# Substitutions in an antibody Fv against a bacterial PilZ domain protein

The surface this binder covered on its target, a bacterial PilZ domain protein, was mostly beta strand, with loops at the edges. It mixed exposed hydrophobic side chains with polar and acidic ones. All structures and binding effects here came from computation, not measurement.

Target: MVEKRKTGRSKKRLSLRFGTDTPSRLAFTEDVSPRGLFIKTTNLCPPGTLIQIELELPDSEPVFLEGMVRWSKKVPPQVIHLVRKSGMGIKITQFIAGEERYRRFIDELRRTP

Starting Fv: VH: EVQLVESGGGLVQPGGSLRLSCAASGFSIDDQRIHWVRQAPGKGLEWVASIYLASGSISYADSVKGRFTISADTSKNTAYLQMNSLRAEDTAVYYCARKAFGAFLYWGQGTLVTVSS VL: DIQMTQSPSSLSASVGDRVTITCRASQSIKNGVAWYQQKPGKAPKLLIYSDSVLVSGVPSRFSGSRSGTDFTLTISSLQPEDFATYYCQQDSGSTATFGQGTKVEIK

Structure prediction before any mutation:
């Protein structure tokens, strides 16, 4: 309820494609929020990079957005099997298509335990 | 805020040179393809050049190849279009722009280049 | 190189009219086509990408379609703010090709 909205993040694994020039690289989210995503990937972009994201939603059309890499976390080679720790925190900067679908999906996640 | 701001336009004689700048703010150009698109007064849009710094990939329209050089300086977060051997038909507003999903989503305000005696 | 032949070059229409603008590609293309609106003194504004995907915030009276090498922008009921010049654009990744434009004028 209210407490869930204060965290702003919901754990949810969604399939996506991303890239700087074209959205060709496959990845998955770990967290989603109204303004951001955490993308699990070893294909890291440095902070300040603008990336294109085609985000798959359950039972609806994809969301097309751009996000700014706010931070990236690299896992050392000796622990690469823990890839779920490598990833990028993304601030959503613009929706190109599917903003209402995304907002509705996030609202439903925050209401559902 | 994501912005592109062009500068460096002006009046120049045929055969002259001019360098345009495209200053990016709100994002890093290191992994971005930056494009130049021009529009002659009362005419349509014409794609001119692009640079993708990450790979060093550069492309030019045939109309400017050998005369124009696109470059970028990551320390200034700025792309450049060096225009040499300018002709009257190069008179245009020059936009810098960035694609998303194959379409130009971000445009600067444009800078006017006038090539005239 | 792929060329985009846009027609008509201009048209006159009244508020409420259905307006159709066509681009033809010189050869088969796999990438989508984008459509732009431009008003005097302004940079182009993206309306549609990938043939038919409406950009967020663009009115639903705008639509796009593809049939083979023919691409169409339709305005179902023209509004006063829609009098502008429209361009199609083909994507080649590192390059792009624009149609020559269609000026939509008030009758």
């Amino acid at each position: 309820m209210v407490e869930k909205r204060k965290t702003g993040r919901s754990k949810k694994r969604l399939s996506l494609r991303f890239g700087t020039d074209t959205p060709s690289r496959l990845a998955f989210t770990e967290d989603v929020s109204p303004r951001g995503l955490f993308i699990k990937t070893t294909n890291l972009c440095p902070p300040g990079t603008l990336i294109q994201i085609e985000l798959e939603l359950p039972d609806s059309e994809p969301v097309f957005l751009e996000g700014m890499v706010r931070w990236s976390k690299k896992v050392p080679p000796q622990v690469i099997h823990l890839v779920r720790k490598s990833g990028m925190g993304i601030k959503i900067t613009q929706f190109i298509a599917g903003e209402e679908r995304y907002r509705r999906f996030i609202d439903e996640l925050r209401r559902t335990p | 805020e994501v912005q592109l701001v062009e500068s460096g336009g002006g009046l120049v004689q045929p055969g002259g040179s001019l360098r345009l700048s495209c200053a990016a703010s709100g994002f890093s150009i290191d992994d971005q393809r930056i494009h130049w698109v021009r529009q002659a007064p009362g005419k349509g849009l014409e794609w001119v050049a692009s640079i993708y710094l990450a790979s060093g990939s550069i492309s030019y329209a045939d109309s400017v190849k050998g005369r124009f050089t696109i470059s970028a300086d990551t320390s200034k977060n700025t792309a450049y279009l060096q225009m040499n051997s300018l002709r009257a038909e190069d008179t245009a507003v020059y936009y810098c722009a960035r694609k998303a999903f194959g379409a130009f989503l971000y445009w600067g305000q444009g800078t006017l280049v006038t090539v005239s005696s | 190189d792929i060329q985009m032949t846009q027609s008509p070059s201009s048209l006159s229409a009244s508020v409420g009219d259905r307006v159709t603008i066509t681009c033809r590609a010189s050869q088969s293309i796999k990438n989508g086509v984008a459509w732009y609106q431009q008003k005097p003194g302004k940079a182009p504004k993206l309306l549609i990408y990938s043939d038919s995907v409406l950009v967020s915030g663009v009115p639903s009276r705008f639509s796009g379609s593809r049939s083979g090498t023919d691409f169409t922008l339709t305005i179902s009921s023209l509004q006063p703010e829609d009098f502008a010049t429209y361009y199609c654009q083909q994507d080649s990744g590192s390059t792009a090709t624009f149609g020559q434009g269609t000026k939509v004028e008030i009758k």

Numbering runs sequentially along each chain, without an antibody numbering scheme.

## Heavy-chain arginine 98 to alanine and phenylalanine 101 to arginine, light-chain valine 53 to phenylalanine

Heavy-chain Arg98 formed a salt bridge with target Glu66 and touched Leu50. Phe101 lay against target Pro23, Gln52, Ile53, Phe64, Leu65 and Ile96, while light-chain Val53 grazed Ala97. Modelling showed severely impaired binding relative to the start, with no reliable pose. Losing a salt bridge and putting charge into a hydrophobic site were both plausible causes.

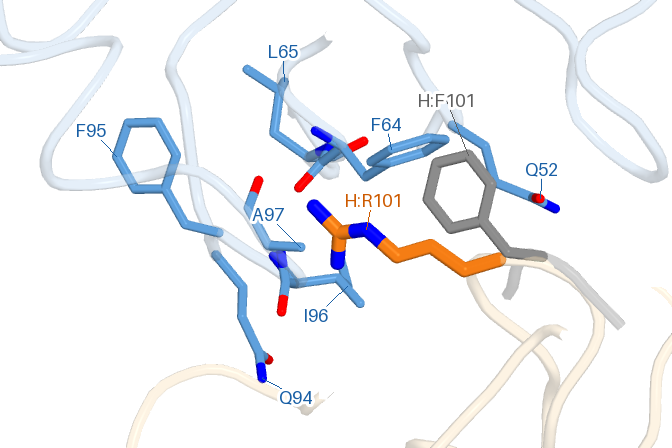
Heavy-chain phenylalanine 101 to arginine, overlaid on the earlier pose near target Gln52, Phe64 and Ile96, with the old side chain gray, the new orange and the target blue. Dashes in these pictures mark polar contacts in a single prediction; the description keeps to bonds found in a majority of the models.

## Heavy-chain serine 28 to threonine, leucine 53 to proline and alanine 100 to glutamate

Ser28 shared a backbone hydrogen bond with target Gly48, Leu53 had no stable contact, and Ala100 touched target Gln52 and Glu66. With these substitutions, predicted affinity fell steeply, and the binder could not be placed with confidence. Glutamate might have repelled Glu66, although this mutant did not isolate it.

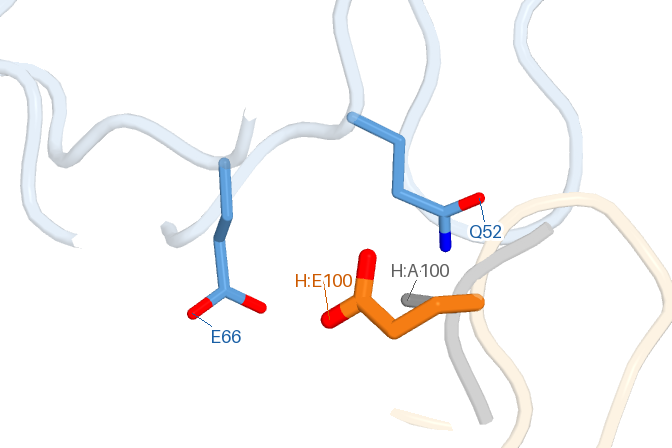
Heavy-chain alanine 100 to glutamate, beside target Gln52 and Glu66.

## Heavy-chain leucine 53 to proline

Here the substitution at Leu53, a CDR-H2 residue without lasting target contact, was made alone. The mutant's modelled interaction was weaker than that of the starting design, and its pose was uncertain. Contacts did not explain this, but proline restricts the backbone and may have distorted the loop.

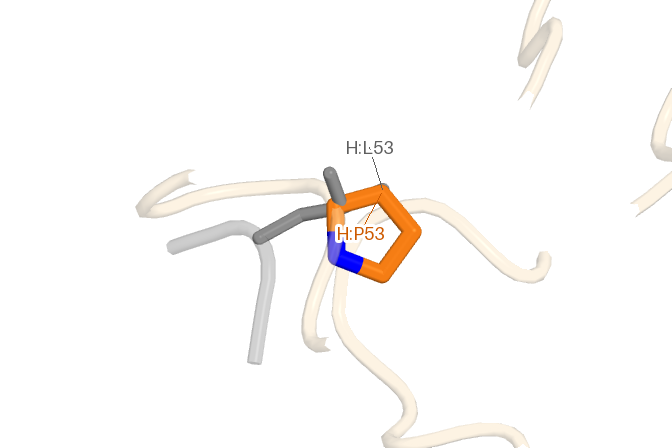
Heavy-chain leucine 53 to proline, with no target residue close enough to draw.

## Heavy-chain alanine 100 to leucine

Ala100, in CDR-H3, offered only a methyl group to target Gln52 and Glu66. Leucine greatly strengthened the predicted interaction, making this the best design so far.

Leu100 kept both contacts and reached target Ile96, suggesting that it filled space alanine had left empty. Elsewhere, heavy-chain Asp31 gained contact with target Thr49, and light-chain Val53 with Phe64. The Ser28 hydrogen bond and Arg98's contact with Leu50 were lost.

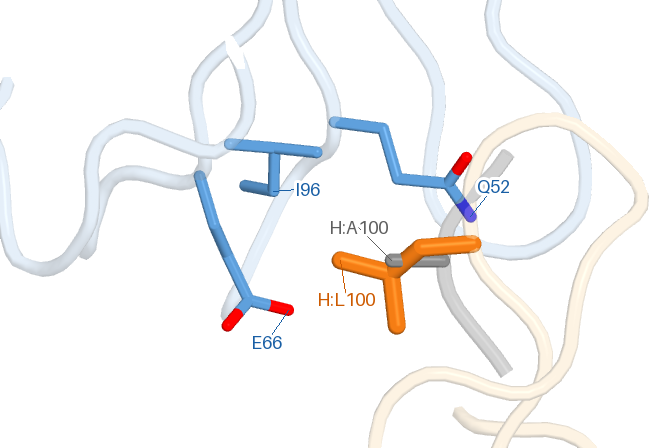
Heavy-chain alanine 100 to leucine, with target Gln52, Glu66 and Ile96.

## Heavy-chain phenylalanine 27 to leucine, tyrosine 52 to histidine and leucine 100 to valine

Phe27 rested on target Leu50, Tyr52 hydrogen-bonded to Thr20 and touched Asp21, and Leu100 met Gln52, Glu66 and Ile96. Placed in the best design so far, the substitutions shifted computed binding unfavorably.

All three new residues kept their packing partners, and heavy-chain Tyr106 gained packing against Glu66, but His52 lacked the bond to Thr20. That loss, or looser packing by smaller side chains, could have been responsible.

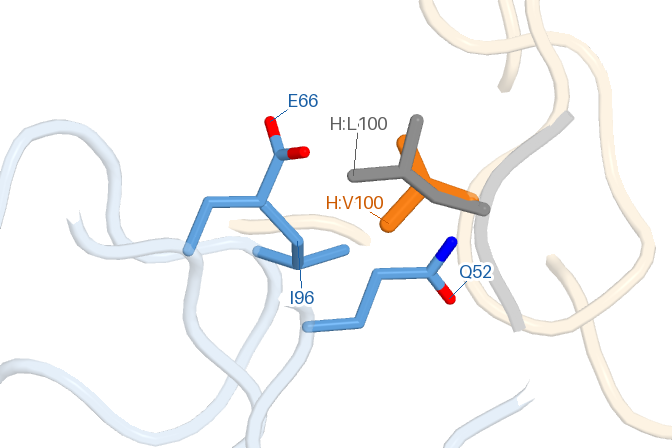
Heavy-chain leucine 100 to valine, with target Gln52, Glu66 and Ile96.

## Heavy-chain leucine 100 to histidine

Leu100 bridged target Gln52, Glu66 and Ile96. Relative to the best design so far, the histidine mutant was predicted to bind far worse, and no dependable pose emerged. A rigid, polar ring probably fitted poorly where leucine had met Ile96 and the carbon stems of the two polar side chains.

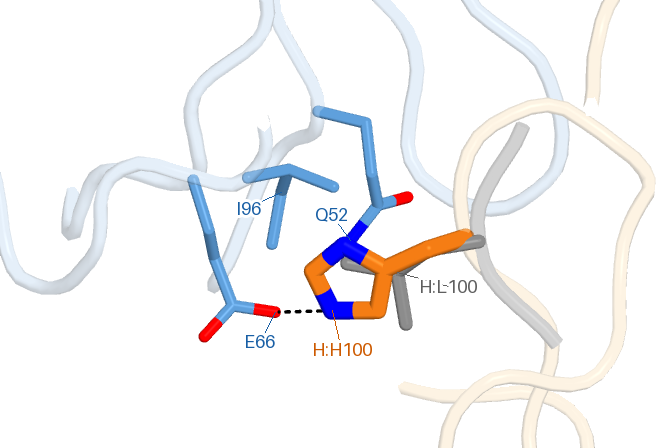
Heavy-chain leucine 100 to histidine, with target Gln52, Glu66 and Ile96.

## Heavy-chain lysine 99 to histidine

Lys99 only brushed target Gln52. The computed result for histidine was greatly impaired binding. His99 lightly touched Asp21 and Gln52, which did little to explain the drop. Lysine may have supported the shape of CDR-H3 or supplied useful charge near Asp21.

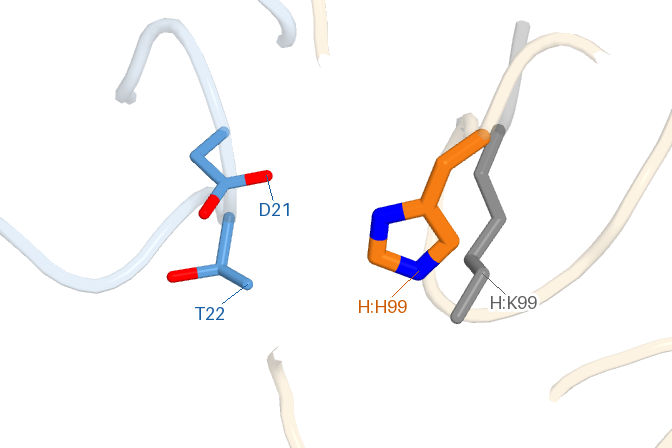
Heavy-chain lysine 99 to histidine, near target Asp21 and Thr22.

## Heavy-chain phenylalanine 101 to isoleucine

Phe101 nestled among target Pro23, Gln52, Ile53, Phe64, Leu65 and Ile96, and its backbone hydrogen-bonded to Gln52. With isoleucine there, predicted affinity dropped sharply.

Ile101 retained the hydrogen bond but packed against only Pro23 and Phe64. Hydrophobicity alone was apparently insufficient, since the shorter, branched side chain could not cover what the flat ring had.

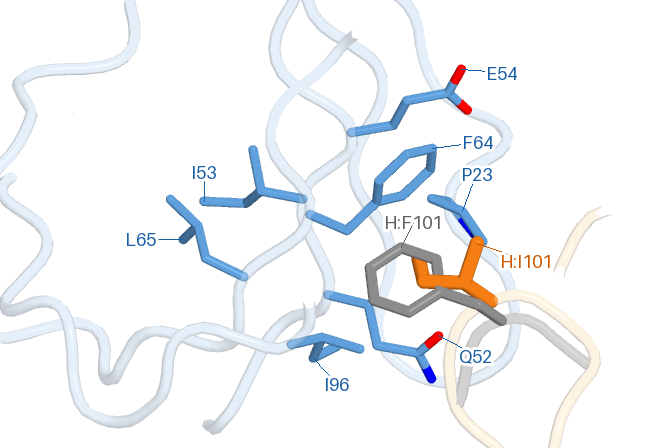
Heavy-chain phenylalanine 101 to isoleucine, among target Pro23, Gln52, Ile53, Glu54, Phe64, Leu65 and Ile96.

## Heavy-chain glycine 26 to isoleucine, glutamine 32 to methionine and arginine 33 to tyrosine

In CDR-H1, Gly26 skimmed target Leu50 and Met68, Gln32 hydrogen-bonded to the Leu50 backbone, and Arg33 formed a salt bridge with Asp21. The mutant's modelled interaction was much weaker than that of the best design so far, with no trustworthy pose. Methionine cannot donate glutamine's hydrogen bond and tyrosine lacks arginine's charge, so two polar anchors were probably lost together.

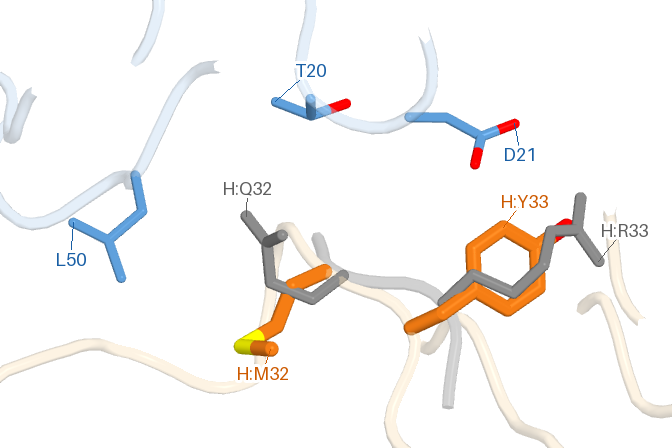
Heavy-chain arginine 33 to tyrosine and glutamine 32 to methionine, near target Thr20, Asp21 and Leu50.

## Heavy-chain phenylalanine 27 to tryptophan and leucine 100 to tyrosine, light-chain valine 53 to aspartate

Heavy-chain Phe27 touched target Leu50, and Leu100 touched Gln52, Glu66 and Ile96. Light-chain Val53 leaned on target Phe64. These substitutions greatly weakened the predicted interaction and left the pose unresolved. Tyrosine may have crowded position 100, and aspartate would be a poor partner for Phe64, but the effects could not be separated.

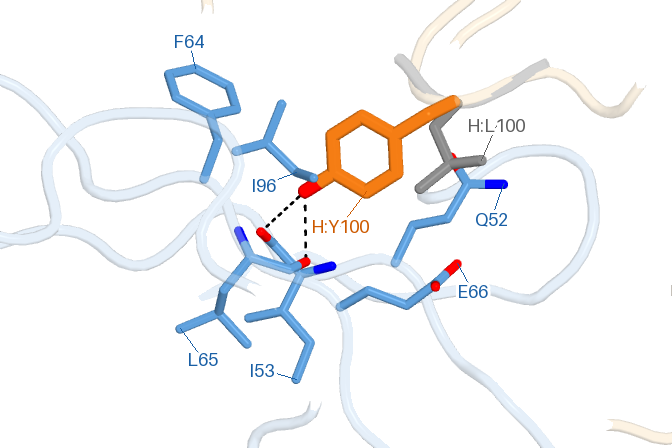
Heavy-chain leucine 100 to tyrosine, near target Gln52, Phe64, Glu66 and Ile96.

## Heavy-chain alanine 54 to serine and leucine 105 to isoleucine, light-chain valine 53 to isoleucine

Heavy-chain Ala54 had no persistent contact, Leu105 lay against target Ile96, and light-chain Val53 against Phe64. Together the substitutions shifted computed binding favorably, and all were carried forward in the new best design so far.

Ser54 stayed clear of the target, and both isoleucines kept their predecessors' partners. A snugger hydrophobic fit was plausible, though no single substitution could be credited.

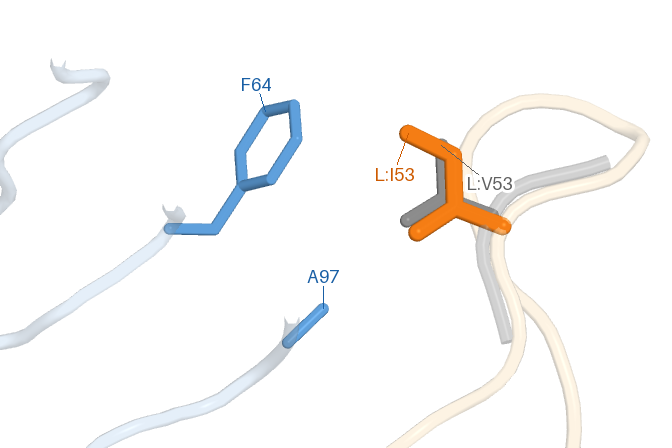
Light-chain valine 53 to isoleucine, with target Phe64 and Ala97.

## Heavy-chain arginine 33 to tyrosine, arginine 98 to histidine and leucine 100 to arginine

Arg33 and Arg98 formed salt bridges with target Asp21 and Glu66, respectively, while Leu100 now packed against Gln52 and Glu66. Relative to the best design so far, this mutant was expected to bind far worse, and it had no convincing pose. Both original charge pairs were presumably gone, and an arginine at 100 did not rescue the combination despite the nearby Glu66.

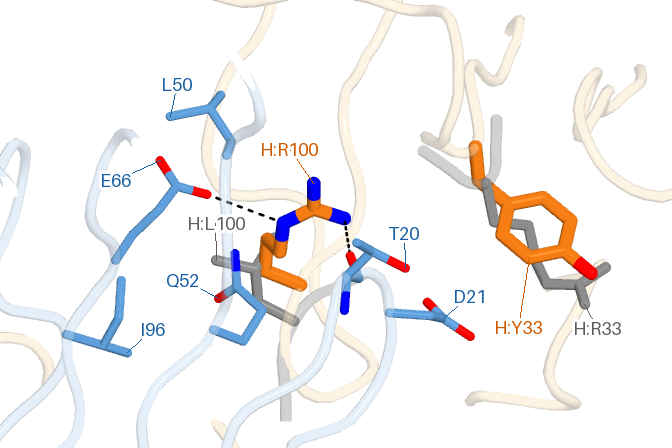
Heavy-chain leucine 100 to arginine and arginine 33 to tyrosine, with target Asp21, Gln52 and Glu66.

## Heavy-chain glycine 26 to alanine

Gly26 made only glancing contact with target Met68. Modelling showed essentially unaltered binding, so glycine stayed. Ala26 touched Met68 just as lightly, while heavy-chain Val2 and Tyr106 gained packing against target Leu50 and Glu66, respectively. This edge position seemed to have room for a methyl group but little use for it.

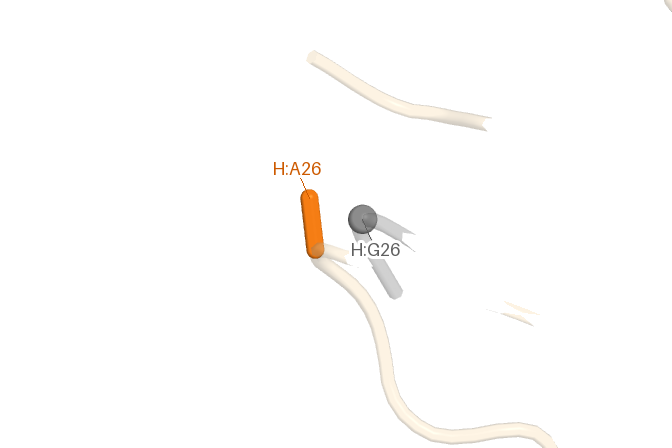
Heavy-chain glycine 26 to alanine, with no target residue close enough to draw.

## Heavy-chain glycine 26 to proline and phenylalanine 27 to tryptophan, light-chain valine 55 to proline

Heavy-chain Gly26 grazed target Met68, Phe27 covered Leu50, and light-chain Val55 grazed Ile96. Predicted affinity was roughly preserved, and the substitutions were not kept.

Pro26 had no stable contact, Trp27 still covered Leu50, and Pro55 brushed Ile96 and Ala97. Tolerance of tryptophan here suggested that the earlier mutant containing it had suffered mainly from its other substitutions.

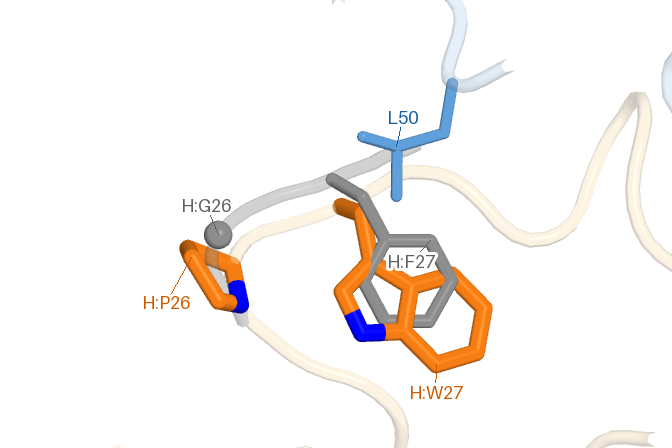
Heavy-chain phenylalanine 27 to tryptophan and glycine 26 to proline, with target Leu50.

## Light-chain tyrosine 49 to leucine

Tyr49, a framework residue, lay against target Phe64, Ile96 and Ala97. Carrying leucine, the binder formed a stronger modelled interaction and became the best design so far.

Leu49 packed against Phe64 alone, so added contact did not explain the gain. A smaller side chain may have eased crowding, or avoided burying a hydroxyl against a hydrophobic surface.

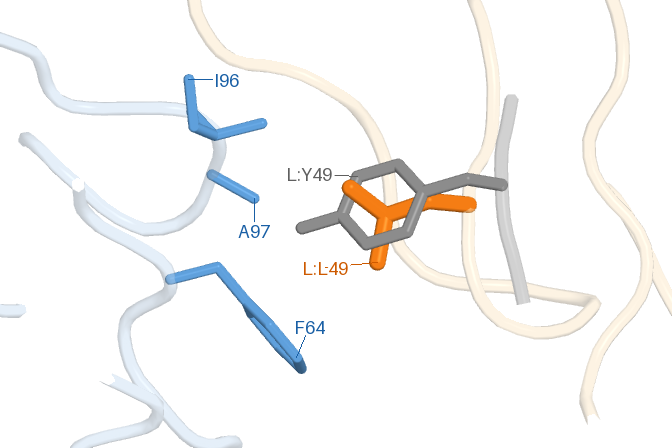
Light-chain tyrosine 49 to leucine, with target Phe64, Ile96 and Ala97.

## Light-chain leucine 54 to phenylalanine

Leu54, in CDR-L2, scarcely reached target Ala97. Phenylalanine left the predicted interaction about where it was and was not adopted. The ring only skimmed Ile96 and Ala97, probably lying too far out to add useful packing.

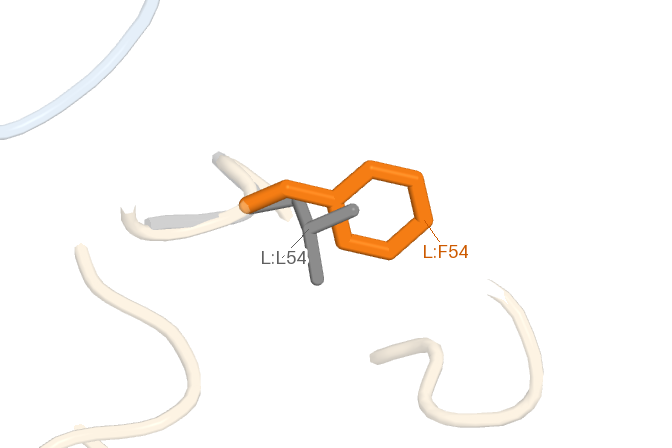
Light-chain leucine 54 to phenylalanine, with no target residue close enough to draw.

## The final design and what the target wants

The overall best combined heavy-chain alanine 54 to serine, alanine 100 to leucine and leucine 105 to isoleucine with light-chain tyrosine 49 to leucine and valine 53 to isoleucine. It had a confidently modelled interface and was predicted to bind far better than the start.

Final Fv: VH: EVQLVESGGGLVQPGGSLRLSCAASGFSIDDQRIHWVRQAPGKGLEWVASIYLSSGSISYADSVKGRFTISADTSKNTAYLQMNSLRAEDTAVYYCARKLFGAFIYWGQGTLVTVSS VL: DIQMTQSPSSLSASVGDRVTITCRASQSIKNGVAWYQQKPGKAPKLLILSDSILVSGVPSRFSGSRSGTDFTLTISSLQPEDFATYYCQQDSGSTATFGQGTKVEIK

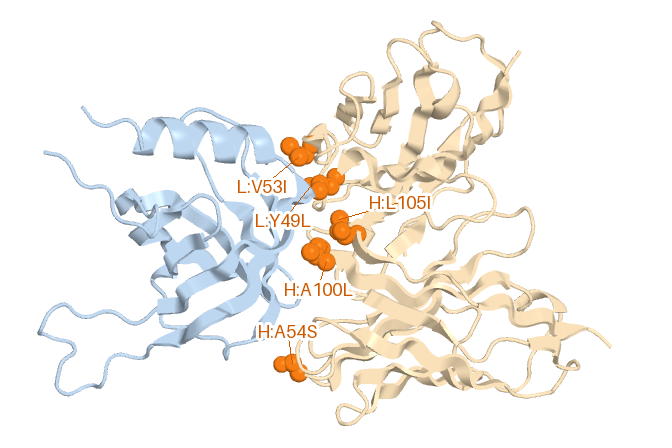
The final complex, with the target pale blue, the binder pale orange and side chains that differ from the start as orange spheres.

The predictions favored a closely fitted hydrophobic center. Heavy-chain 101 preferred phenylalanine, spread from target Pro23 across to Phe64 and Ile96, and heavy-chain 100 preferred leucine against Gln52 and Glu66. Aliphatic residues suited the neighboring sites, with light-chain Leu49 and Ile53 on target Phe64 and heavy-chain Ile105 on Ile96. Target Leu50 accepted either phenylalanine or tryptophan at heavy-chain 27.

Around that center, the favored designs kept heavy-chain Arg33 and Arg98 paired with target Asp21 and Glu66. They also kept hydrogen bonds from heavy-chain Gln32, Tyr52 and Tyr106 to target Leu50, Thr20 and Glu66, respectively, and from light-chain Ser56 to the Ile96 backbone. None of these was tested alone.

The predictions argued against histidine at heavy-chain 99 or 100, isoleucine at 101 and proline at 53. Charged residues in the hydrophobic center also fared badly, though only in combinations, and extra bulk at the rim brought no computed gain.